The target is an outer membrane lipoprotein BamD-like domain-containing protein from Cytophagales, possibly just one domain of it: MKNRLNFTLKPENLVVELLNTAEHYYEQGSYELATSYYTQVIALEPTQANLTYALYMRGMAHYECGEHADALIDWQQAQDLGFEHPWGIDLMELIK

The starting binder is a 112-residue nanobody (VHH): EVQLVESGGGLVQAGGSLRLSCVASGIEFIVNPIAWYRQPPGNERDWVATIFAFMTKAADSVKGRFTVSRDNAKNTLYLQMNSLEPEDTATYYCWDKYEGIWGQGTLVTVSS

A model of the two together, with the target as the first chain:
């Protein structure tokens, strides 16, 4: 029996697998697990694109749990890296 | 090099269905907003739908009829088109917003 983390674990492959796992838990509403997997992505010092996405999504997971201060930190970091929401949502306005 | 390749277009009668595919190489779809656009003959490209992460938005003209989905393992975006109407006739393109890259398009013709 094989689990999804038993593949060849080059750093870029591991980041992609962790992102997919985090997305799975986020979609299921398991925001604490999603946060844990996004944190693992961030700790691997991924590409700027993957880092920006993981920060944005960890912020979303924090927001869904009512952890607004943590969400702001993550979203500010994503913005500092150049993140622009594709639908123009101002993430900082969601939290006052 | 980043490339997007659409497929699945063809001729279909009104009321029919088609599923379009957009296969990406050189990027990971999971982290980029990817959109479907269409260009009716003699007209400008119109936005159809966008997926970013797990979230989707679609144009009002196609809501309830078209569904966007993604298979991350195959790096492939899908557009399921149901209840097709002659005004859906167009060349359909996928577009990576962050990379600024368009696919070559796939033609959909809906006959009455």
């Amino acid at each position: 029996m094989k689990n999804r983390l038993n593949f060849t674990l080059k750093p870029e492959n591991l980041v992609v697998e962790l992102l997919n796992t985090a997305e799975h838990y986020y979609e299921q509403g398991s925001y604490e697990l999603a946060t844990s997997y996004y944190t693992q992505v961030i700790a691997l010092e991924p590409t700027q694109a993957n880092l920006t996405y993981a920060l944005y999504m960890r912020g979303m997971a924090h927001y869904e749990c009512g952890e607004h201060a943590d969400a702001l930190i993550d979203w500010q970091q994503a913005q500092d890296l150049g993140f622009e929401h594709p639908w123009g949502i101002d993430l900082m306005e969601l939290i006052k | 090099e980043v490339q997007l390749v659409e497929s699945g277009g063809g001729l279909v009668q009104a009321g029919g269905s088609l599923r379009l595919s957009c296969v990406a190489s050189g990027i990971e779809f999971i982290v980029n907003p990817i959109a479907w656009y269409r260009q009716p003959p003699g007209n400008e490209r119109d936005w159809v739908a966008t997926i970013f992460a797990f979230m989707t938005k679609a144009a009002d003209s196609v809501k309830g009829r078209f569904t966007v989905s993604r298979d991350n393992a195959k790096n492939t975006l899908y557009l399921q088109m149901n209840s097709l109407e002659p005004e859906d006739t167009a060349t359909y393109y996928c577009w990576d917003k962050y990379e600024g890259i368009w696919g070559q398009g796939t033609l959909v013709t809906v006959s009455s």

Residues are numbered sequentially along each chain, not by an antibody scheme. The target site has a helical part (V16, L19, N20, E23, Y26, E27, A49, N50, Y53, Y56 and M57) and a loop running from F83 to W87. The binder's CDR1 lies mainly against the helices, CDR2 spans both parts, and CDR3 hydrogen-bonds to the loop's backbone. From the framework, R70 forms a salt bridge with target E23, and N72 a hydrogen bond to target N20.

All structures and outcomes here are computed predictions of the interface, not measurements. Each round makes substitutions in the reference, the best binder so far, and is compared with it.

## Round 1: position 54

F54->L in CDR2 is predicted to be helpful. Phenylalanine lies against target E23, Y26, E27 and M57, and leucine keeps all but M57. A smaller aliphatic side chain may fit more comfortably between the tyrosine and the glutamate stems. This variant becomes the reference.

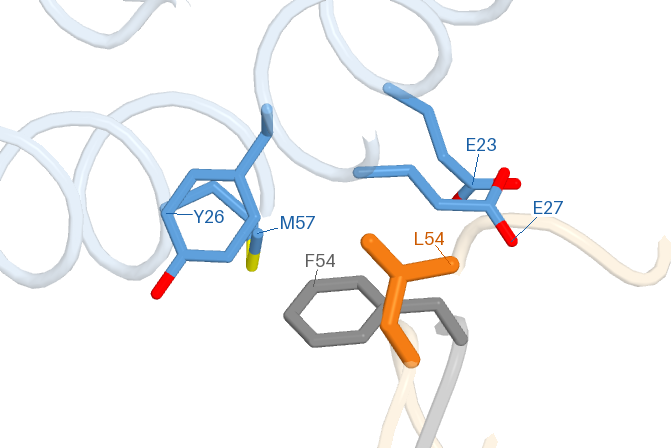
F54->L beside target E23, Y26, E27 and M57, with the old side chain gray, the new one orange and target residues blue. Here and below, any dashes link polar atoms that lie close in one sampled model; some don't hold up in repeat predictions, and the text doesn't count them.

## Round 2: position 52

With F52->A in CDR2, predicted affinity falls sharply. The phenylalanine ring touches target Y53, Y56, F83 and P86, bridging helix and loop. A methyl group presumably cannot fill that space, and the variant has no reliable docked position. The reference stays.

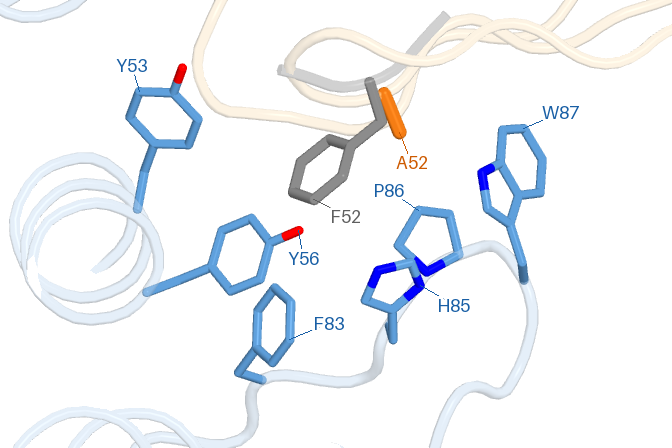
F52->A amid target Y53, Y56, F83, H85, P86 and W87.

## Round 3: positions 30, 33 and 53

Together, I30->E, P33->N and A53->M are far inferior by the score and are dropped. In the reference, I30 rests on target L19, N20, E23 and Y53, P33 on target P86, and A53 on target Y53. The variant cannot be placed with confidence. A new negative charge near target E23 is one suspect, but no substitution can be singled out.

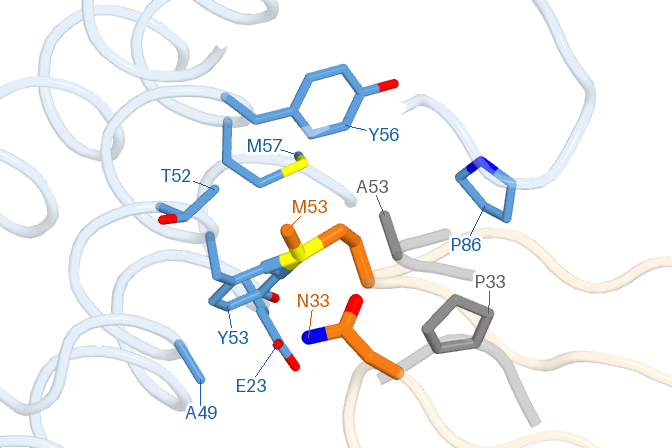
A53->M and P33->N with target E23, A49, T52, Y53, Y56, M57 and P86.

## Round 4: position 31

V31->I in CDR1 is predicted to be harmless. Valine touches target N50 and Y53, and the longer isoleucine also reaches A49. The added contact brings no clear gain, so the reference keeps valine.

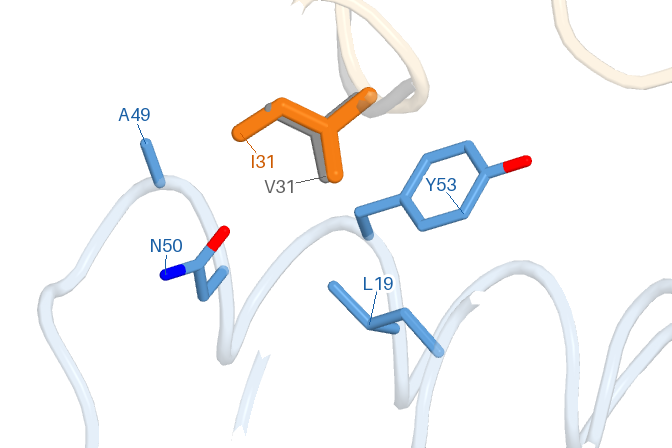
V31->I near target L19, A49, N50 and Y53.

## Round 5: position 54

Predicted affinity falls with L54->Y. Tyrosine hydrogen-bonds to target Y26 and touches Y26, E27 and M57, but gives up leucine's contact with E23. The new bond apparently does not make up for a bulkier side chain that sits differently. Leucine stays.

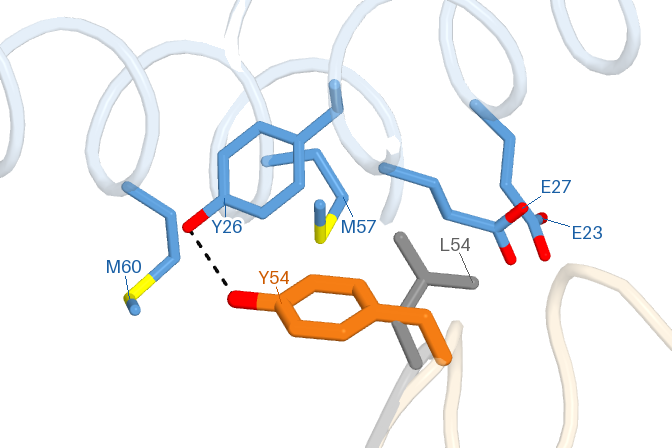
L54->Y facing target E23, Y26, E27, M57 and M60.

## Round 6: position 29

F29->V in CDR1 is superior by the score and enters the reference. Neither side chain touches the target consistently, although binder K97 now rests against target P86. The effect is probably indirect, perhaps through the shape of CDR1; the contacts alone do not explain it.

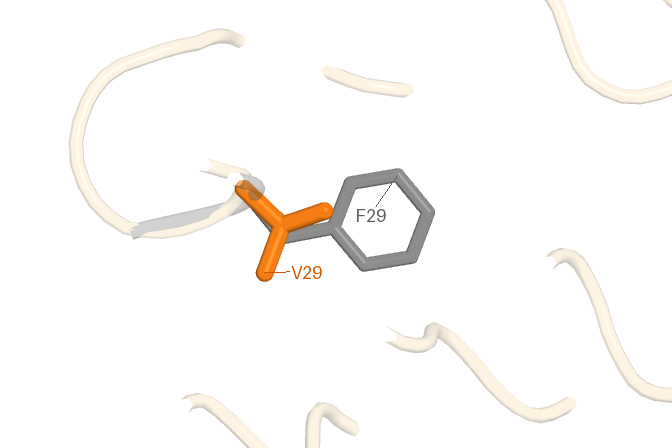
F29->V, with no target residue near enough to be drawn.

## Round 7: position 30

I30->Y is predicted to be harmful and is not kept. Isoleucine fits against target L19, N20, E23 and Y53, and its backbone hydrogen-bonds to Y53. Tyrosine retains packing only with L19 and Y53 and trades that bond for one to N20. Binder N72 loses its own bond to target N20, and binder K97 leaves target P86, suggesting that the ring unsettles the wider fit.

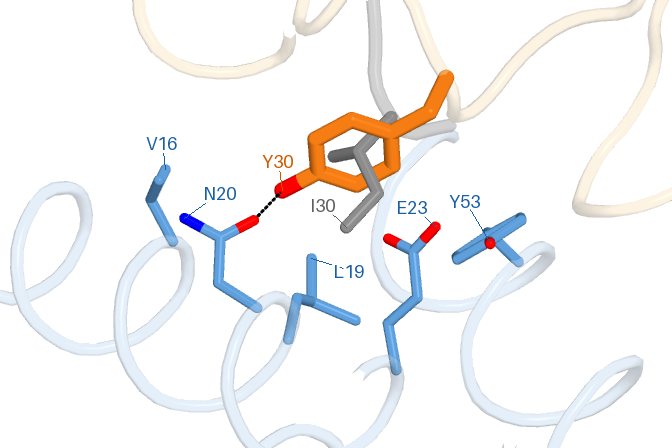
I30->Y among target V16, L19, N20, E23 and Y53.

## Round 8: position 52

F52->S is far inferior by the score, so phenylalanine remains. Its ring is surrounded by target Y53, Y56, F83, P86 and W87. Small, polar serine seems a poor filling for this largely aromatic pocket, and no dependable complex is predicted.

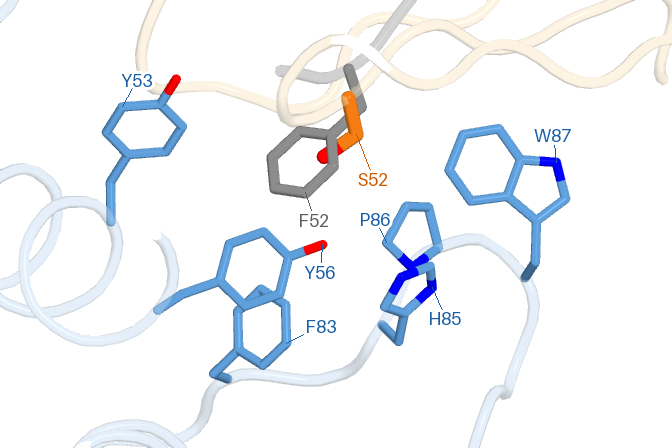
F52->S with target Y53, Y56, F83, H85, P86 and W87.

## Round 9: positions 31, 54 and 57

Combining V31->T, L54->W and K57->F makes predicted affinity fall steeply. Binder T31 adds target N50 to its contact with Y53, and binder F57 lies on target W87 as lysine does. Binder W54 exchanges target E23 for M57, echoing the tyrosine of round 5. Bulk at 54 is a plausible cause, though not isolated here. The set is discarded.

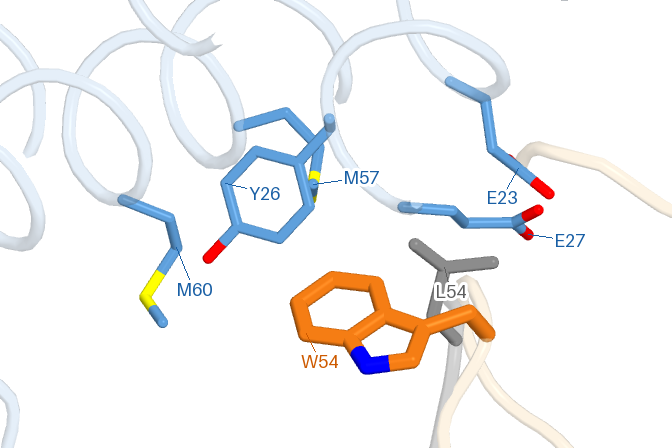
L54->W beside target E23, Y26, E27, M57 and M60.

## Round 10: positions 31, 54 and 98

The set V31->I, L54->F and Y98->Q is predicted to be harmful and is left behind. Binder I31 reaches target A49, but F54 misses target E23, and Q98 lacks tyrosine's hydrogen bond to the target E84 backbone. Binder I30 also parts from target Y53, and K97 from target P86. Since V31->I alone is neutral in round 4, the other two are likelier causes.

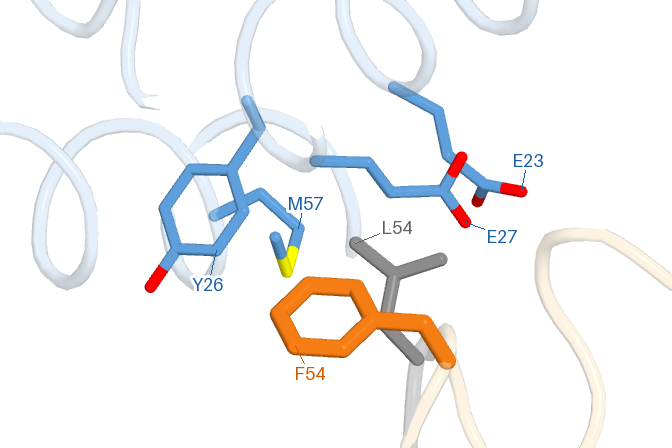
L54->F near target E23, Y26, E27 and M57.

## Round 11: position 97

K97->P in CDR3 leaves predicted affinity about level. Proline gives up lysine's contact with target P86, and binder I30 stops packing against target Y53. The lysine contact therefore seems dispensable, but with no gain the reference is unchanged.

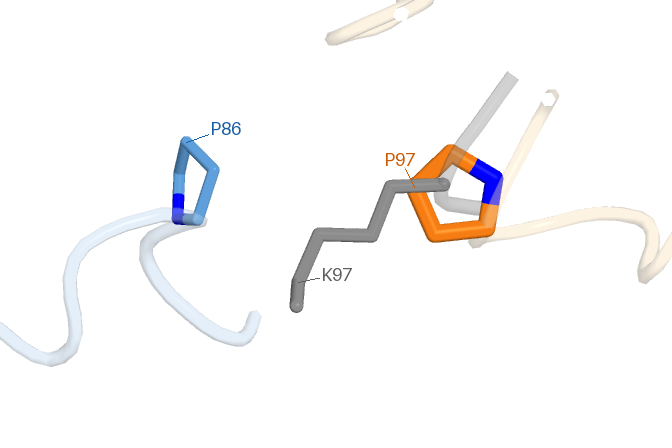
K97->P next to target P86.

## Round 12: positions 28, 31 and 55

E28->I, V31->Y and M55->L are predicted to be very harmful together, and none is retained. Binder I28 loses glutamate's contact with target V16, while L55 stays on target W87. Binder Y31 keeps target Y53, reaches L19 and hydrogen-bonds to N20. Meanwhile binder I30 loses target L19, N20 and its backbone bond to Y53, so the tyrosine may be displacing its neighbour.

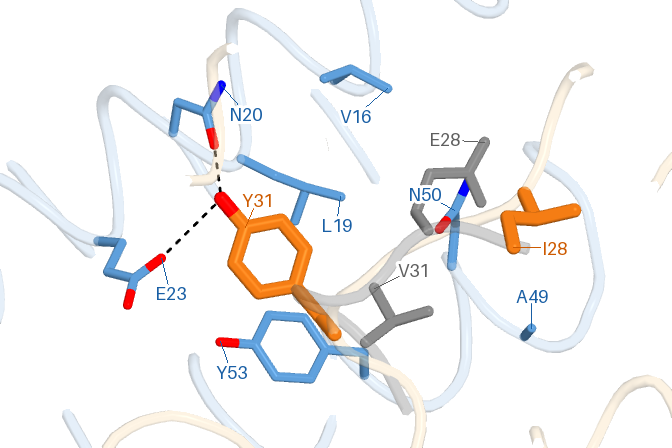
V31->Y and E28->I with target V16, L19, N20, E23, A49, N50 and Y53.

## Round 13: position 52

Predicted affinity falls a long way with F52->E. Glutamate would put a charge where the ring meets target Y53, Y56, F83, P86 and W87, and burying a charge is usually costly. The modelled docking is again uncertain, and the reference stands.

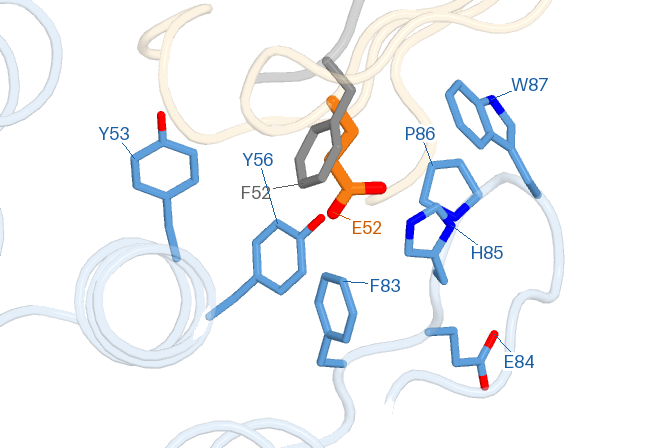
F52->E amid target Y53, Y56, F83, E84, H85, P86 and W87.

## Round 14: positions 28, 50 and 97

The combination of E28->Q, T50->W and K97->M is inferior by the score and is set aside. Binder Q28 still touches target V16, and M97 still touches target P86. Binder W50 adds target P86 to threonine's contact with W87, but binder Y98 loses its bond to the target E84 backbone. Crowding along the target loop is one possible explanation.

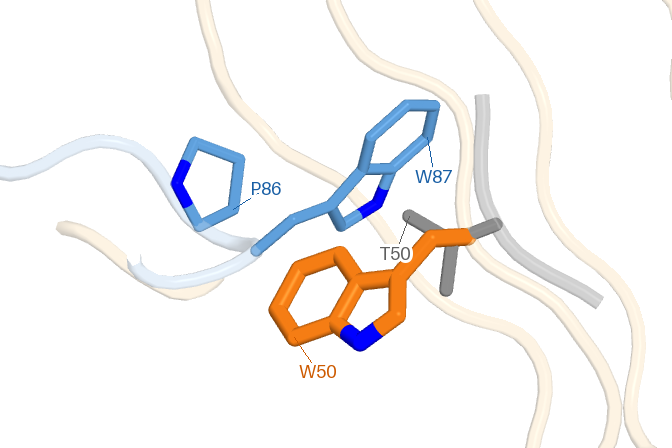
T50->W against target P86 and W87.

## Round 15: positions 28, 29 and 54

E28->L, V29->I and L54->F are jointly predicted to be harmless, which leaves the reference in place. Binder L28 keeps target V16, I29 makes no lasting contact, and F54 adds target M57 without losing E23. Elsewhere, binder V31 gains target A49 and K97 bonds to the target P86 backbone. Binder I30 loses target N20 and its bond to Y53, and binder A53 also leaves that tyrosine. Gains and losses may cancel, so phenylalanine at 54 can be tolerated in some settings.

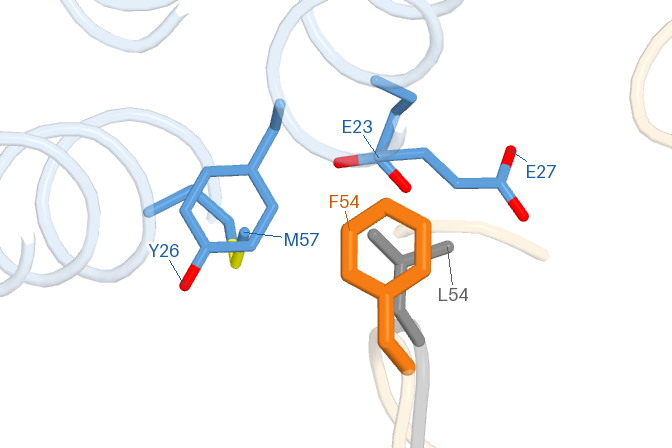
L54->F with target E23, Y26, E27 and M57.

## Round 16: positions 31, 55 and 97

With V31->I, M55->E and K97->E, predicted affinity rises, and all three enter the reference. Binder I31 adds target A49, E55 lies on target W87 as methionine does, and E97 only grazes target P86. Binder F52 gains target H85, while N72 loses its bond to target N20. The pocket around F52 may close more snugly, but no single substitution can take the credit.

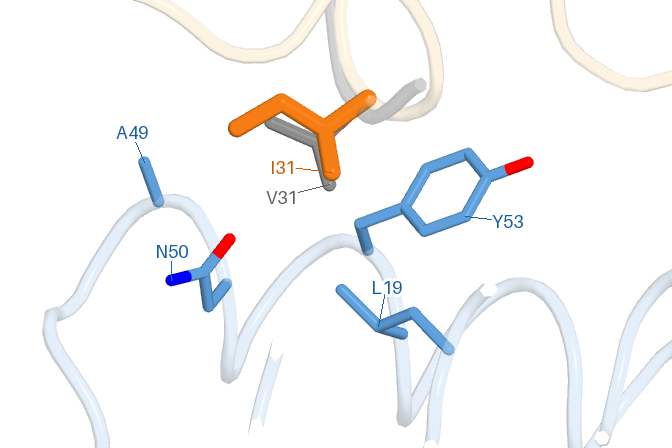
V31->I beside target L19, A49, N50 and Y53.

## Round 17: position 52

F52->L is predicted to be strongly harmful and is not adopted. Leucine holds on to target Y56, F83 and P86 but loses Y53 and H85. New contacts, from binder A53 to target M57 and binder N72 to target N20, do not compensate. Being hydrophobic appears insufficient here; the pocket seems to need the breadth of a flat ring.

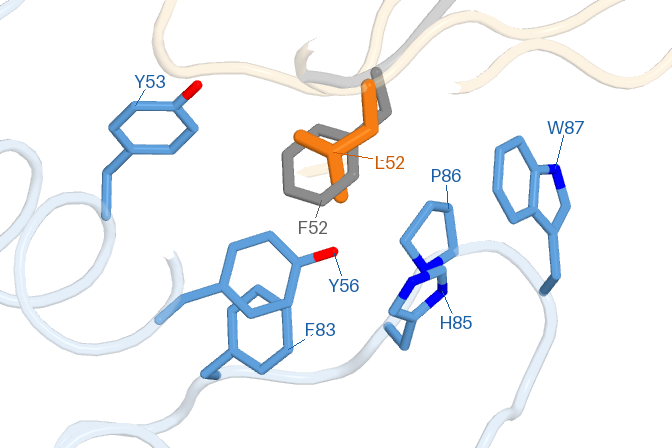
F52->L among target Y53, Y56, F83, H85, P86 and W87.

## Round 18: positions 50, 52 and 97

By the score, T50->Y, F52->V and E97->L together are far inferior, and the reference holds. In it, T50 touches target W87, F52 fills its pocket and E97 brushes target P86. The variant yields no trustworthy placement. Given the single substitutions at 52, losing the ring could be enough to explain this.

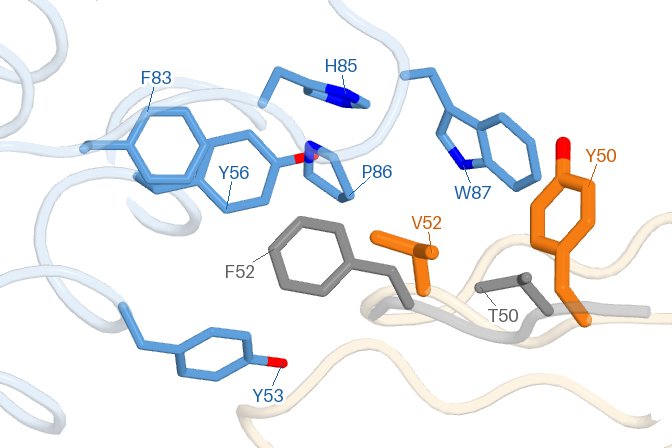
F52->V and T50->Y with target Y53, Y56, F83, H85, P86 and W87.

## Round 19: positions 28, 31 and 52

Predicted affinity falls heavily with E28->R, I31->V and F52->R, so they are not carried forward. The original residues touch target V16, target A49 and Y53, and the aromatic pocket, respectively. The variant's position on the target is unresolved. Charged arginine in place of F52 is the likeliest cause, though it is not tested alone.

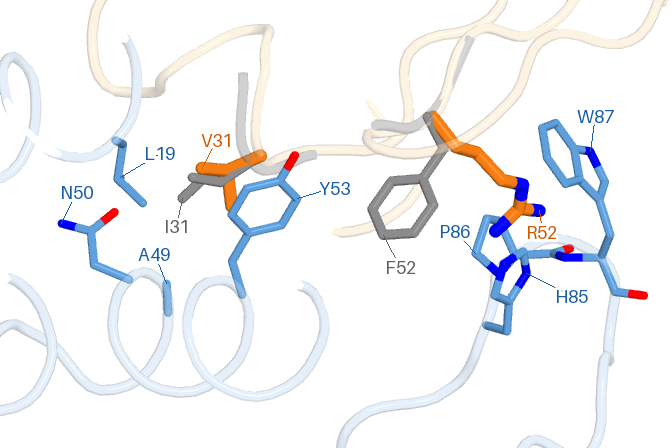
F52->R and I31->V laid onto the reference's pose, with target L19, A49, N50, Y53, H85, P86 and W87.

## The resulting design

The best design overall is the reference from round 16, carrying F29->V, V31->I, F54->L, M55->E and K97->E. It is far superior to the start by the score, and its interface is predicted with confidence.

Its sequence is: EVQLVESGGGLVQAGGSLRLSCVASGIEVIINPIAWYRQPPGNERDWVATIFALETKAADSVKGRFTVSRDNAKNTLYLQMNSLEPEDTATYYCWDEYEGIWGQGTLVTVSS

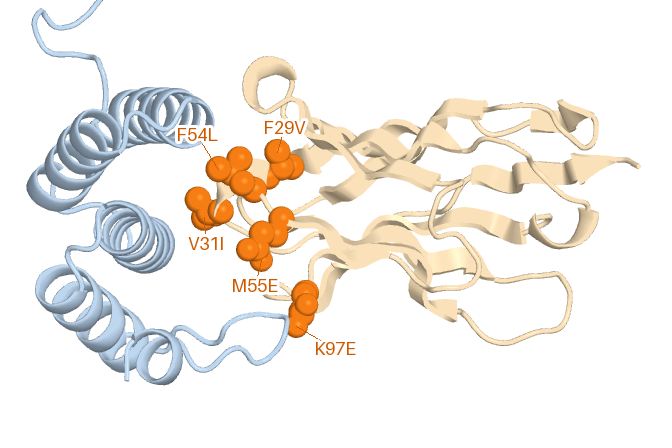
The whole final complex, with the target pale blue, the binder pale orange and side chains that differ from the start as orange spheres.

## What this target wants

Above all, the predictions favor phenylalanine at binder position 52, between target Y53, Y56, F83, H85 and P86. Small, polar, charged and aliphatic replacements all fare far worse; other aromatics are untested.

Along the helices, they favor moderately sized aliphatic side chains: isoleucine at binder position 30 against target L19, N20, E23 and Y53, valine or isoleucine at 31 against target Y53, and leucine at 54 against target E23, Y26 and E27. Valine is preferred to phenylalanine at 29, away from the interface.

At the target loop, the best model has binder P33 on P86, and binder T50, E55 and K57 on W87. Binder Y98 bonds to the target E84 backbone, and both variants that lose this bond fare worse, though each carries several substitutions. Position 97 seems permissive. Framework R70 and N72 both engage target E23, but neither is tested by substitution.

The predictions argue against removing the ring at 52, and against tyrosine at 30 or 54. More tentatively, they disfavor large aromatics at 31 and 50 and tryptophan at 54. A new hydrogen bond or contact appears to be worth little when it disturbs the packing already in place.